The target was the energy transducer TonB from Pseudomonadota, and the binder was a 77-residue minibinder.

Target sequence: PGPRTPAPPAPATAPAPLTPPSANAGYLHNPAPEYPALAMRRGWEGTVLLRVHVLASGSPSEIQVQKSSGREALDQAAVKAVKRWSFVPAKRGDKAEDGWVSVPIDFKLN

Starting binder sequence: SFYEEQKAKGEKYLNDQSVFELLLEVEKEEGVKLSIEEEDEFIDEVMANLGDKKGRIELSEERITEILRYYVRYTRQ

This is the structural model for those sequences.
Amino acid sequence: PGPRTPAPPAPATAPAPLTPPSANAGYLHNPAPEYPALAMRRGWEGTVLLRVHVLASGSPSEIQVQKSSGREALDQAAVKAVKRWSFVPAKRGDKAEDGWVSVPIDFKLN
Amino acid sequence: SFYEEQKAKGEKYLNDQSVFELLLEVEKEEGVKLSIEEEDEFIDEVMANLGDKKGRIELSEERITEILRYYVRYTRQ
């Protein structure tokens, strides 16, 4: 959950806020997946939902297909792209931690 | 070889995209290019006969040999 609106109580009673991992920071260069040639030829589109374990370093360590697009070629293109991505890691206060994030990857023609 | 290339990339399965890539390599090597319609039929037939319900084929020399037999059938056998 996000920070509370009232001023926080004395630090001893509240845990530091947890910020989940993110692929969205503007300084990250996370290129979109290459569209598979067969999928483009056949007009296949869809969304792959990946579940990505992000290390405190910002590197992905495990990628699972949480929800398939229905096309194995699209799913694997998404996995291959995200393997090369960098993330802002999860943070508790100022401390980077390992964490999981869900990453939707859209394949759209146009 | 195509098998060695896929294995070097860390692939454990073929999918319809990989089958299409294999077809394109074989067409180039053999000098016989199928029509667009024949390529689509080839891919669909291979996936229907060798693919699992997730659209994957085991990556093995045996399966690649089976796929190549479909190509031979399409090249006027």

All structures and binding effects described here were computed by models; none was measured in a laboratory.

The first mutant carried a single substitution in the binder's third helix, aspartate 40 to threonine. It was predicted to be severely damaging, and the starting design remained the baseline. In that baseline, Asp40 formed salt bridges with target residues Arg41 and Arg42, and its backbone hydrogen-bonded to Arg42. With threonine, the model no longer settled on a reliable placement for the binder, so no new contacts could be read. Threonine is uncharged, and the loss of a negative charge facing two arginines probably explains much of the drop.

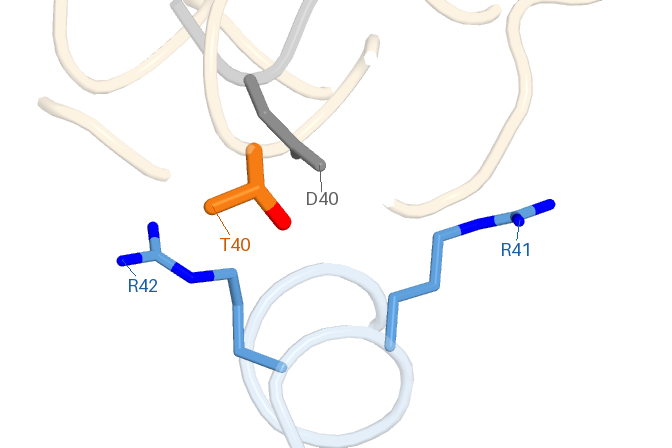
Close-up of aspartate 40 to threonine, with the old side chain in gray, the new one in orange, and target residues Arg41 and Arg42 in blue. The close-ups each come from a single predicted structure, whose polar contacts are dashed; some don't hold up in repeat predictions, and the text doesn't count them.

The next mutant combined glutamate 11 to glutamine, aspartate 16 to tryptophan, glutamate 39 to tryptophan and isoleucine 43 to glutamine. Predicted binding was far weaker than the baseline, which was kept. Before the change, Glu11, in a loop, paired with target Lys80, and Glu39, in helix 3, paired with target Arg41. Asp16, in helix 2, lay against target Leu38 and Trp44, while Ile43, in helix 3, covered Leu38. The mutant's pose was too uncertain to show what replaced these contacts. The set removed three acidic side chains and one greasy one, a plausible reason for the loss, but the share of each substitution could not be separated.

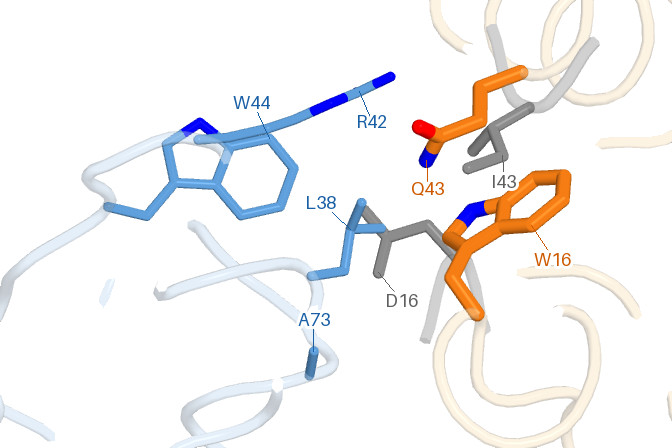
Close-up of aspartate 16 to tryptophan and isoleucine 43 to glutamine, laid onto the earlier design's pose, with target residues Leu38, Arg42, Trp44 and Ala73.

Phenylalanine 20 to leucine, in helix 2, was tested alone against the same baseline. The substitution was predicted to be strongly damaging and was not carried forward. Phe20 had rested on target Ala37, Leu38 and the side chain of Arg41. Leucine is also hydrophobic, but it is smaller and has no aromatic ring, so it probably filled this site less well. The model gave no dependable position for the mutant, leaving its actual contacts unknown.

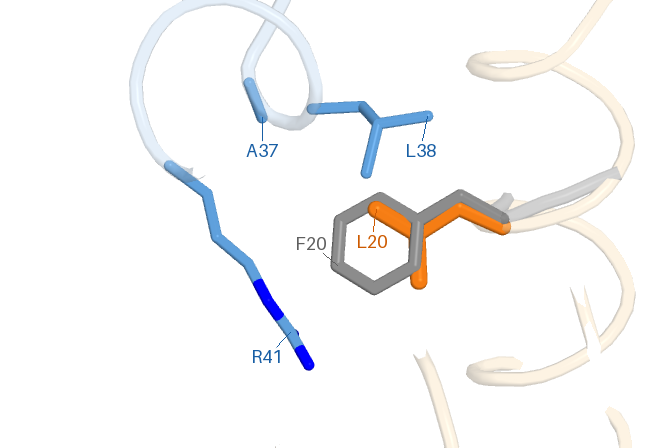
Close-up of phenylalanine 20 to leucine, laid onto the earlier design's pose, with target residues Ala37, Leu38 and Arg41.

Position 40 was then revisited with aspartate 40 to glutamine. Predicted binding was again far weaker, and the baseline stood. Glutamine is polar and longer than aspartate but carries no charge, so it could not restore the salt bridges to target Arg41 and Arg42. That fits the result with threonine: polarity alone did not appear to be enough here. Once more, the predicted complex was too uncertain for its contacts to be described.

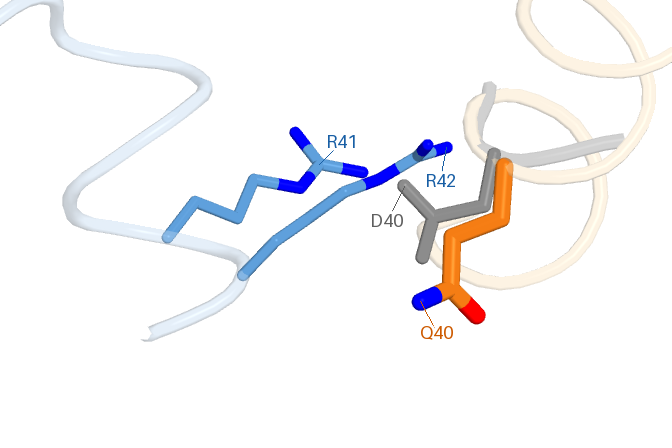
Close-up of aspartate 40 to glutamine, laid onto the earlier design's pose, with target residues Arg41 and Arg42.

Glutamate 11 to glutamine, one member of the earlier four-part set, was next tried by itself. It was predicted to be tolerated, with binding about the same as the baseline, and it was not adopted. The neutral side chain gave up the salt bridge to target Lys80 and made no lasting contact of its own. Elsewhere, binder Arg56 gained a salt bridge with target Glu72, which may have offset the loss. Glu11 therefore looked dispensable, and its replacement alone was unlikely to account for the failure of the combined mutant.

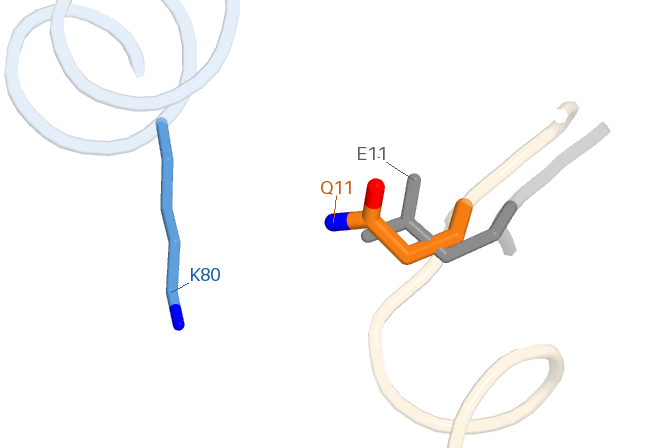
Close-up of glutamate 11 to glutamine, with target residue Lys80.

Phenylalanine 20 to tryptophan kept an aromatic ring at position 20 but enlarged it. Predicted binding was weaker, though the drop was less severe than with leucine, and the baseline was retained. Trp20 still lay against target Ala37, Leu38 and Arg41. The differences appeared around it: Gln17 lost its contact with target Pro36 and its side-chain hydrogen bond to the backbone of Ala37, and the backbone of Ile36 lost its hydrogen bond to Arg41. Asp40 gained packing against Arg42. The larger ring probably fitted at the expense of its neighbors.

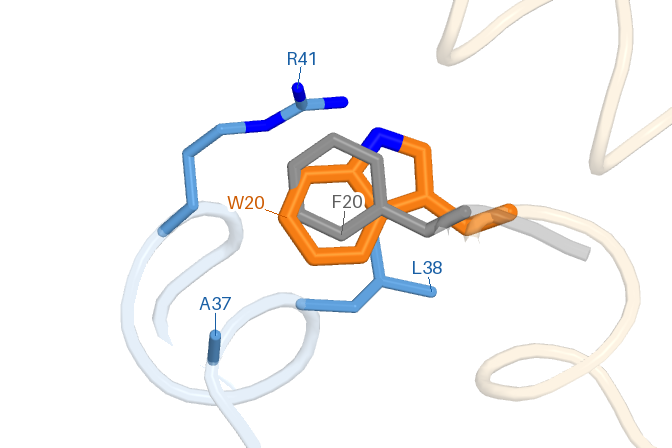
Close-up of phenylalanine 20 to tryptophan, with target residues Ala37, Leu38 and Arg41.

In helix 1, lysine 9 to glutamate reversed a charge at a position that had made no steady contact with the target. The substitution was predicted to be advantageous, and this mutant became the new baseline. Glu9 formed a salt bridge with target Lys80, where the original lysine would have presented a like charge. Arg56 also gained a salt bridge with target Glu72. The new attraction at Lys80 is a likely source of the improvement, though the change at Arg56 may have contributed.

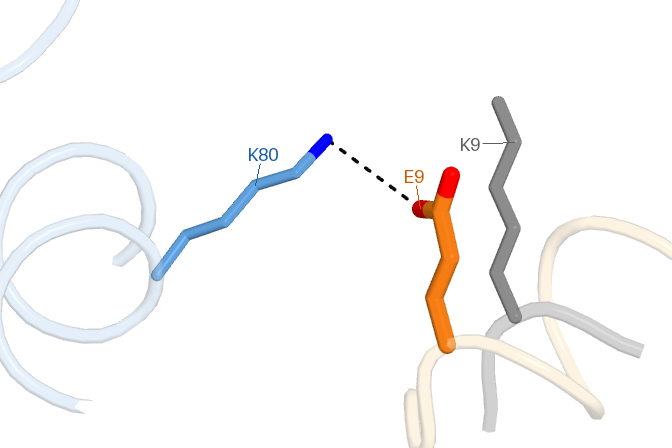
Close-up of lysine 9 to glutamate, with target residue Lys80.

On the baseline containing Glu9, the next mutant joined glutamine 17 to glutamate, phenylalanine 20 to leucine and arginine 56 to lysine. Predicted binding was far weaker, and none of the three was kept. Gln17 had touched target Pro36 and hydrogen-bonded through its side chain to the backbone of Ala37 and Leu38; Phe20 had covered Ala37, Leu38 and Arg41; and Arg56 had both packed against and paired with Glu72. The mutant's pose was not reliable enough to show which contacts survived. Phenylalanine 20 to leucine had already been predicted to be strongly damaging alone, so it probably contributed, but the effects of the other two remained unresolved.

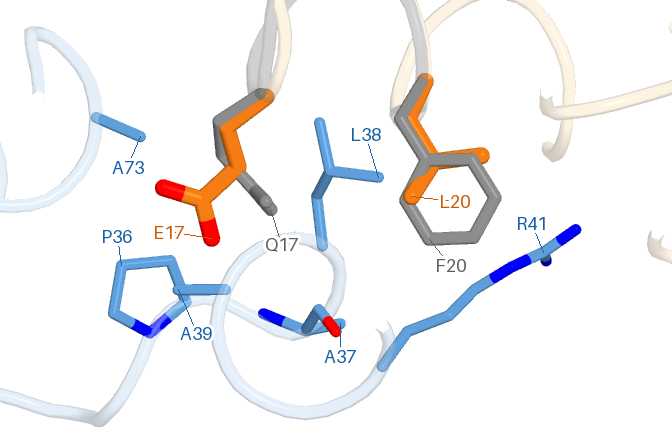
Close-up of glutamine 17 to glutamate and phenylalanine 20 to leucine, laid onto the earlier design's pose, with target residues Pro36, Ala37, Leu38, Ala39, Arg41 and Ala73.

Lysine 54 to arginine exchanged one positive side chain for another in a loop. Predicted binding was stronger, and Arg54 was carried forward alongside Glu9. Lys54 had made only marginal contact with target Glu72, whereas Arg54 formed a salt bridge with it. At the same time, Arg56 lost its own salt bridge to that glutamate. The charge pairing was thus passed from one arginine to the other rather than added, and the contacts only partly explain the gain.

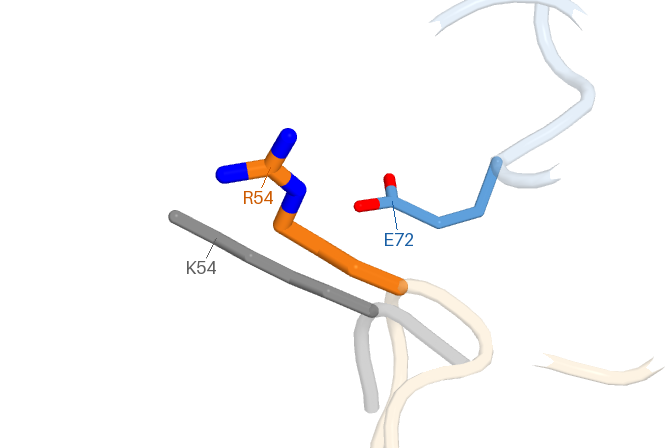
Close-up of lysine 54 to arginine, with target residue Glu72.

A further mutant brought together valine 32 to isoleucine, isoleucine 36 to arginine, glutamate 38 to glutamine and threonine 75 to valine. The set was predicted to be advantageous, and all four substitutions entered the baseline. Only position 36, in helix 3, changed its direct contacts. Its backbone hydrogen bond to target Arg41 persisted, while the new arginine side chain packed on Arg41 and hydrogen-bonded to its backbone, despite placing like charges close together. Arg56 also regained its salt bridge with Glu72. Positions 32, 38 and 75 had no steady target contact before or after. Arg36 may have helped, but the combined test could not assign it the credit.

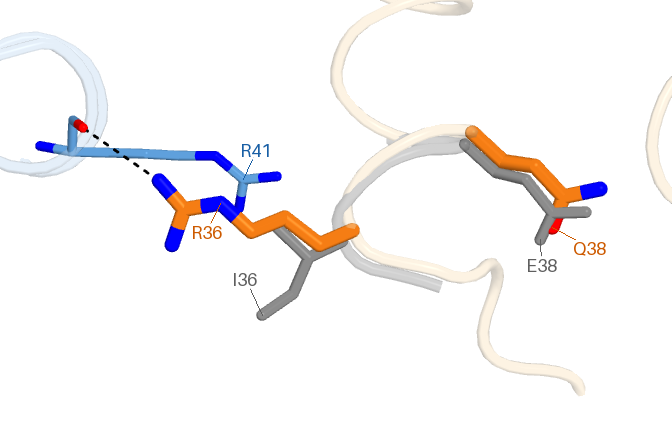
Close-up of isoleucine 36 to arginine and glutamate 38 to glutamine, with target residue Arg41.

Glutamate 30 to serine changed a residue in helix 2 that did not steadily touch the target. The substitution was predicted to be tolerated, with no clear shift in binding, so the baseline stayed as it was. Serine made no steady contact either. The absence of a direct role on either side is consistent with the flat result.

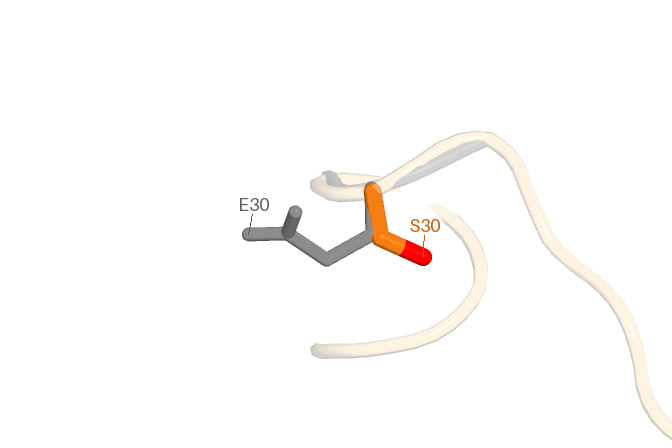
Close-up of glutamate 30 to serine, with no target residue close enough to be drawn.

The same serine then appeared together with glutamine 17 to asparagine and serine 18 to threonine, all in helix 2. Predicted binding was stronger, and this mutant became the baseline. Asn17 kept the contact with target Pro36 and the side-chain hydrogen bonds to the backbone of Ala37 and Leu38, and it also packed against Leu38. Nearby, binder Asn15 gained contact with target Ala73. Thr18 and Ser30 did not steadily touch the target. Since glutamate 30 to serine had been neutral alone, the gain more likely involved Asn17, Thr18 or the combination; the shorter polar side chain at position 17 may have suited the site.

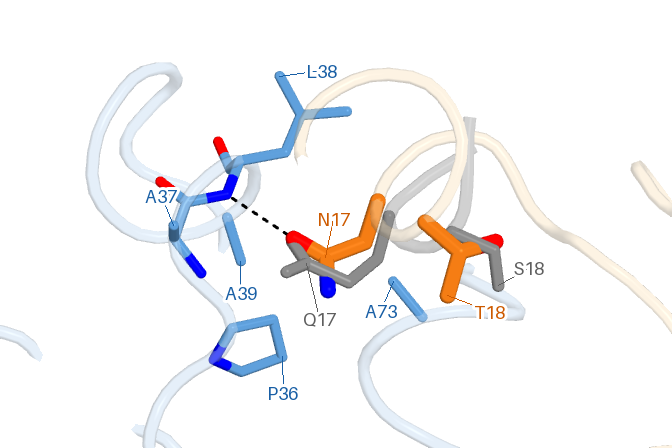
Close-up of glutamine 17 to asparagine and serine 18 to threonine, with target residues Pro36, Ala37, Leu38, Ala39 and Ala73.

Aspartate 40 to tyrosine placed a large aromatic side chain opposite the target's arginines. It was predicted to be severely damaging, and Asp40 was retained. This time the interface could be examined: Tyr40 packed against Arg41 and Arg42, but the salt bridges were gone, and the backbone of Arg36 lost its hydrogen bond to Arg41. Surface contact apparently did not make up for the missing negative charge, in keeping with the threonine and glutamine results.

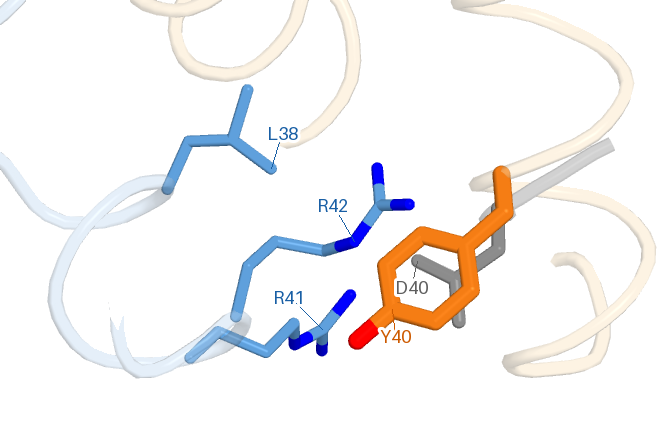
Close-up of aspartate 40 to tyrosine, with target residues Leu38, Arg41 and Arg42.

Another mutant combined aspartate 16 to asparagine, arginine 36 to isoleucine and arginine 54 to lysine. Its predicted binding was far weaker, and the baseline was unchanged. Asn16 still touched target Leu38 but lost Trp44. Ile36 kept the backbone hydrogen bond to Arg41 without the arginine side chain's contacts, and position 54 only grazed Glu72 before and after. Glu39 gained packing on Arg41, while Asn15 lost Ala73 and Arg56 lost its packing on Glu72. The damage probably reflected this wider loosening, but no single substitution could be blamed.

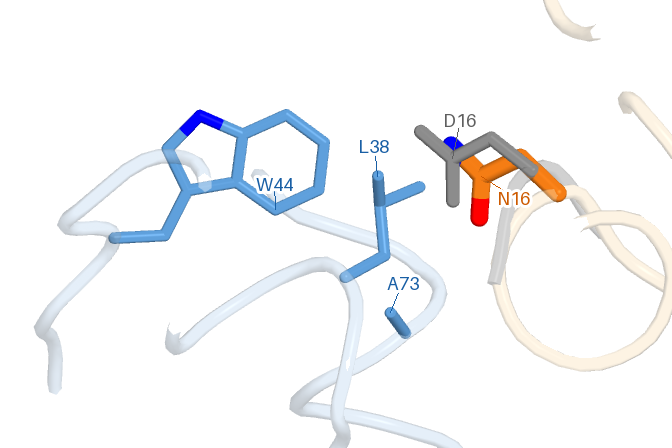
Close-up of aspartate 16 to asparagine, with target residues Leu38, Trp44 and Ala73.

Phenylalanine 20 to valine offered another smaller hydrophobic side chain at the helix 2 site. Predicted binding was far weaker, and Phe20 stayed. Its contacts with target Ala37, Leu38 and Arg41 could not be traced in the mutant, whose placement was uncertain. Valine, like leucine, lacks both the bulk and the aromatic ring of phenylalanine, which probably left the site underfilled.

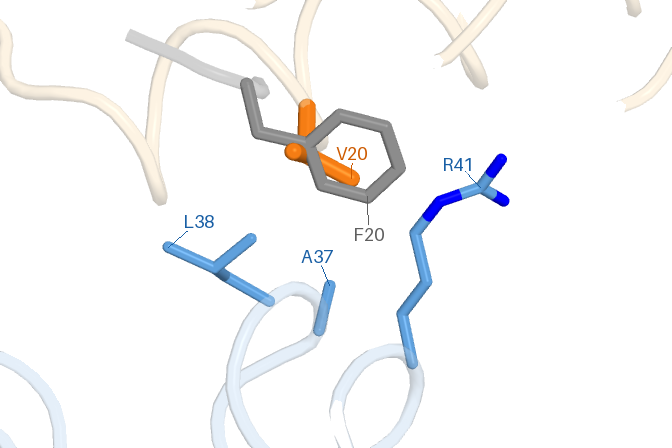
Close-up of phenylalanine 20 to valine, with target residues Ala37, Leu38 and Arg41.

The last mutant united glutamate 11 to glutamine, arginine 36 to asparagine, aspartate 40 to glutamate and aspartate 44 to glutamate. The combination was predicted to be severely damaging and was rejected. Glu40 preserved the salt bridges to target Arg41 and Arg42, but Glu44 lost the one Asp44 had made with Arg42. Asn36 kept its backbone hydrogen bond and packing at Arg41, without the side-chain hydrogen bond. Position 11 was only marginally in contact with Lys80 either way. Asn15 also lost Ala73, and Ile43 lost Leu38. Keeping the acidic charge at positions 40 and 44 was not enough in this context, perhaps because the longer side chains disturbed the fit, although the four effects were not separated.

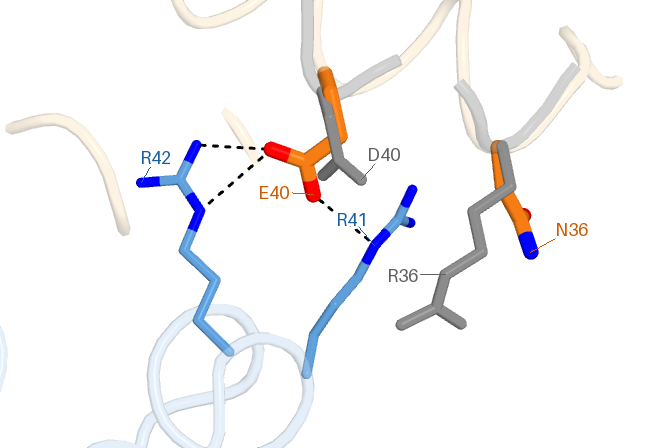
Close-up of aspartate 40 to glutamate and arginine 36 to asparagine, with target residues Arg41 and Arg42.

The best design overall was therefore the mutant that introduced Asn17, Thr18 and Ser30, on top of Glu9, Arg54, Ile32, Arg36, Gln38 and Val75. Its predicted binding was far stronger than that of the starting design, and its modelled interface was confident.

Final binder sequence: SFYEEQKAEGEKYLNDNTVFELLLEVEKESGIKLSREQEDEFIDEVMANLGDKRGRIELSEERITEILRYYVRYVRQ

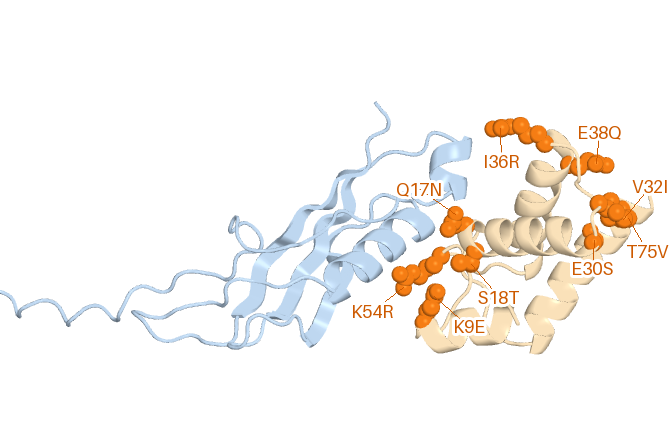
The whole final complex, with the target in pale blue, the binder in pale orange, and the side chains that differ from the start shown as orange spheres.

For this TonB surface, the predictions favored a binder that matched a greasy patch and a cluster of positive charges at once. Position 20 called for phenylalanine against target Ala37, Leu38 and Arg41: leucine and valine were predicted to be much worse, and tryptophan was also worse. Position 40 called for aspartate facing Arg41 and Arg42. Uncharged replacements failed in the predictions, and glutamate was tested only within a damaging combination, so its own effect remained open.

At the edges, an acidic residue at position 9 suited Lys80, and arginine at position 54 was favored near Glu72. Asparagine at position 17 and arginine at position 36 belonged to favorable combinations, which supports them without proving their separate value. Asp16, Glu39, Ile43 and Asp44 made fitting contacts in the final model, but they were changed only in groups, so keeping them is a cautious choice rather than a demonstrated need. Positions 11 and 30 appeared more forgiving. The main things to avoid were removing the negative charge at position 40, shrinking or enlarging the ring-filled site at position 20, and assuming that a new contact would repay the loss of a well-matched one.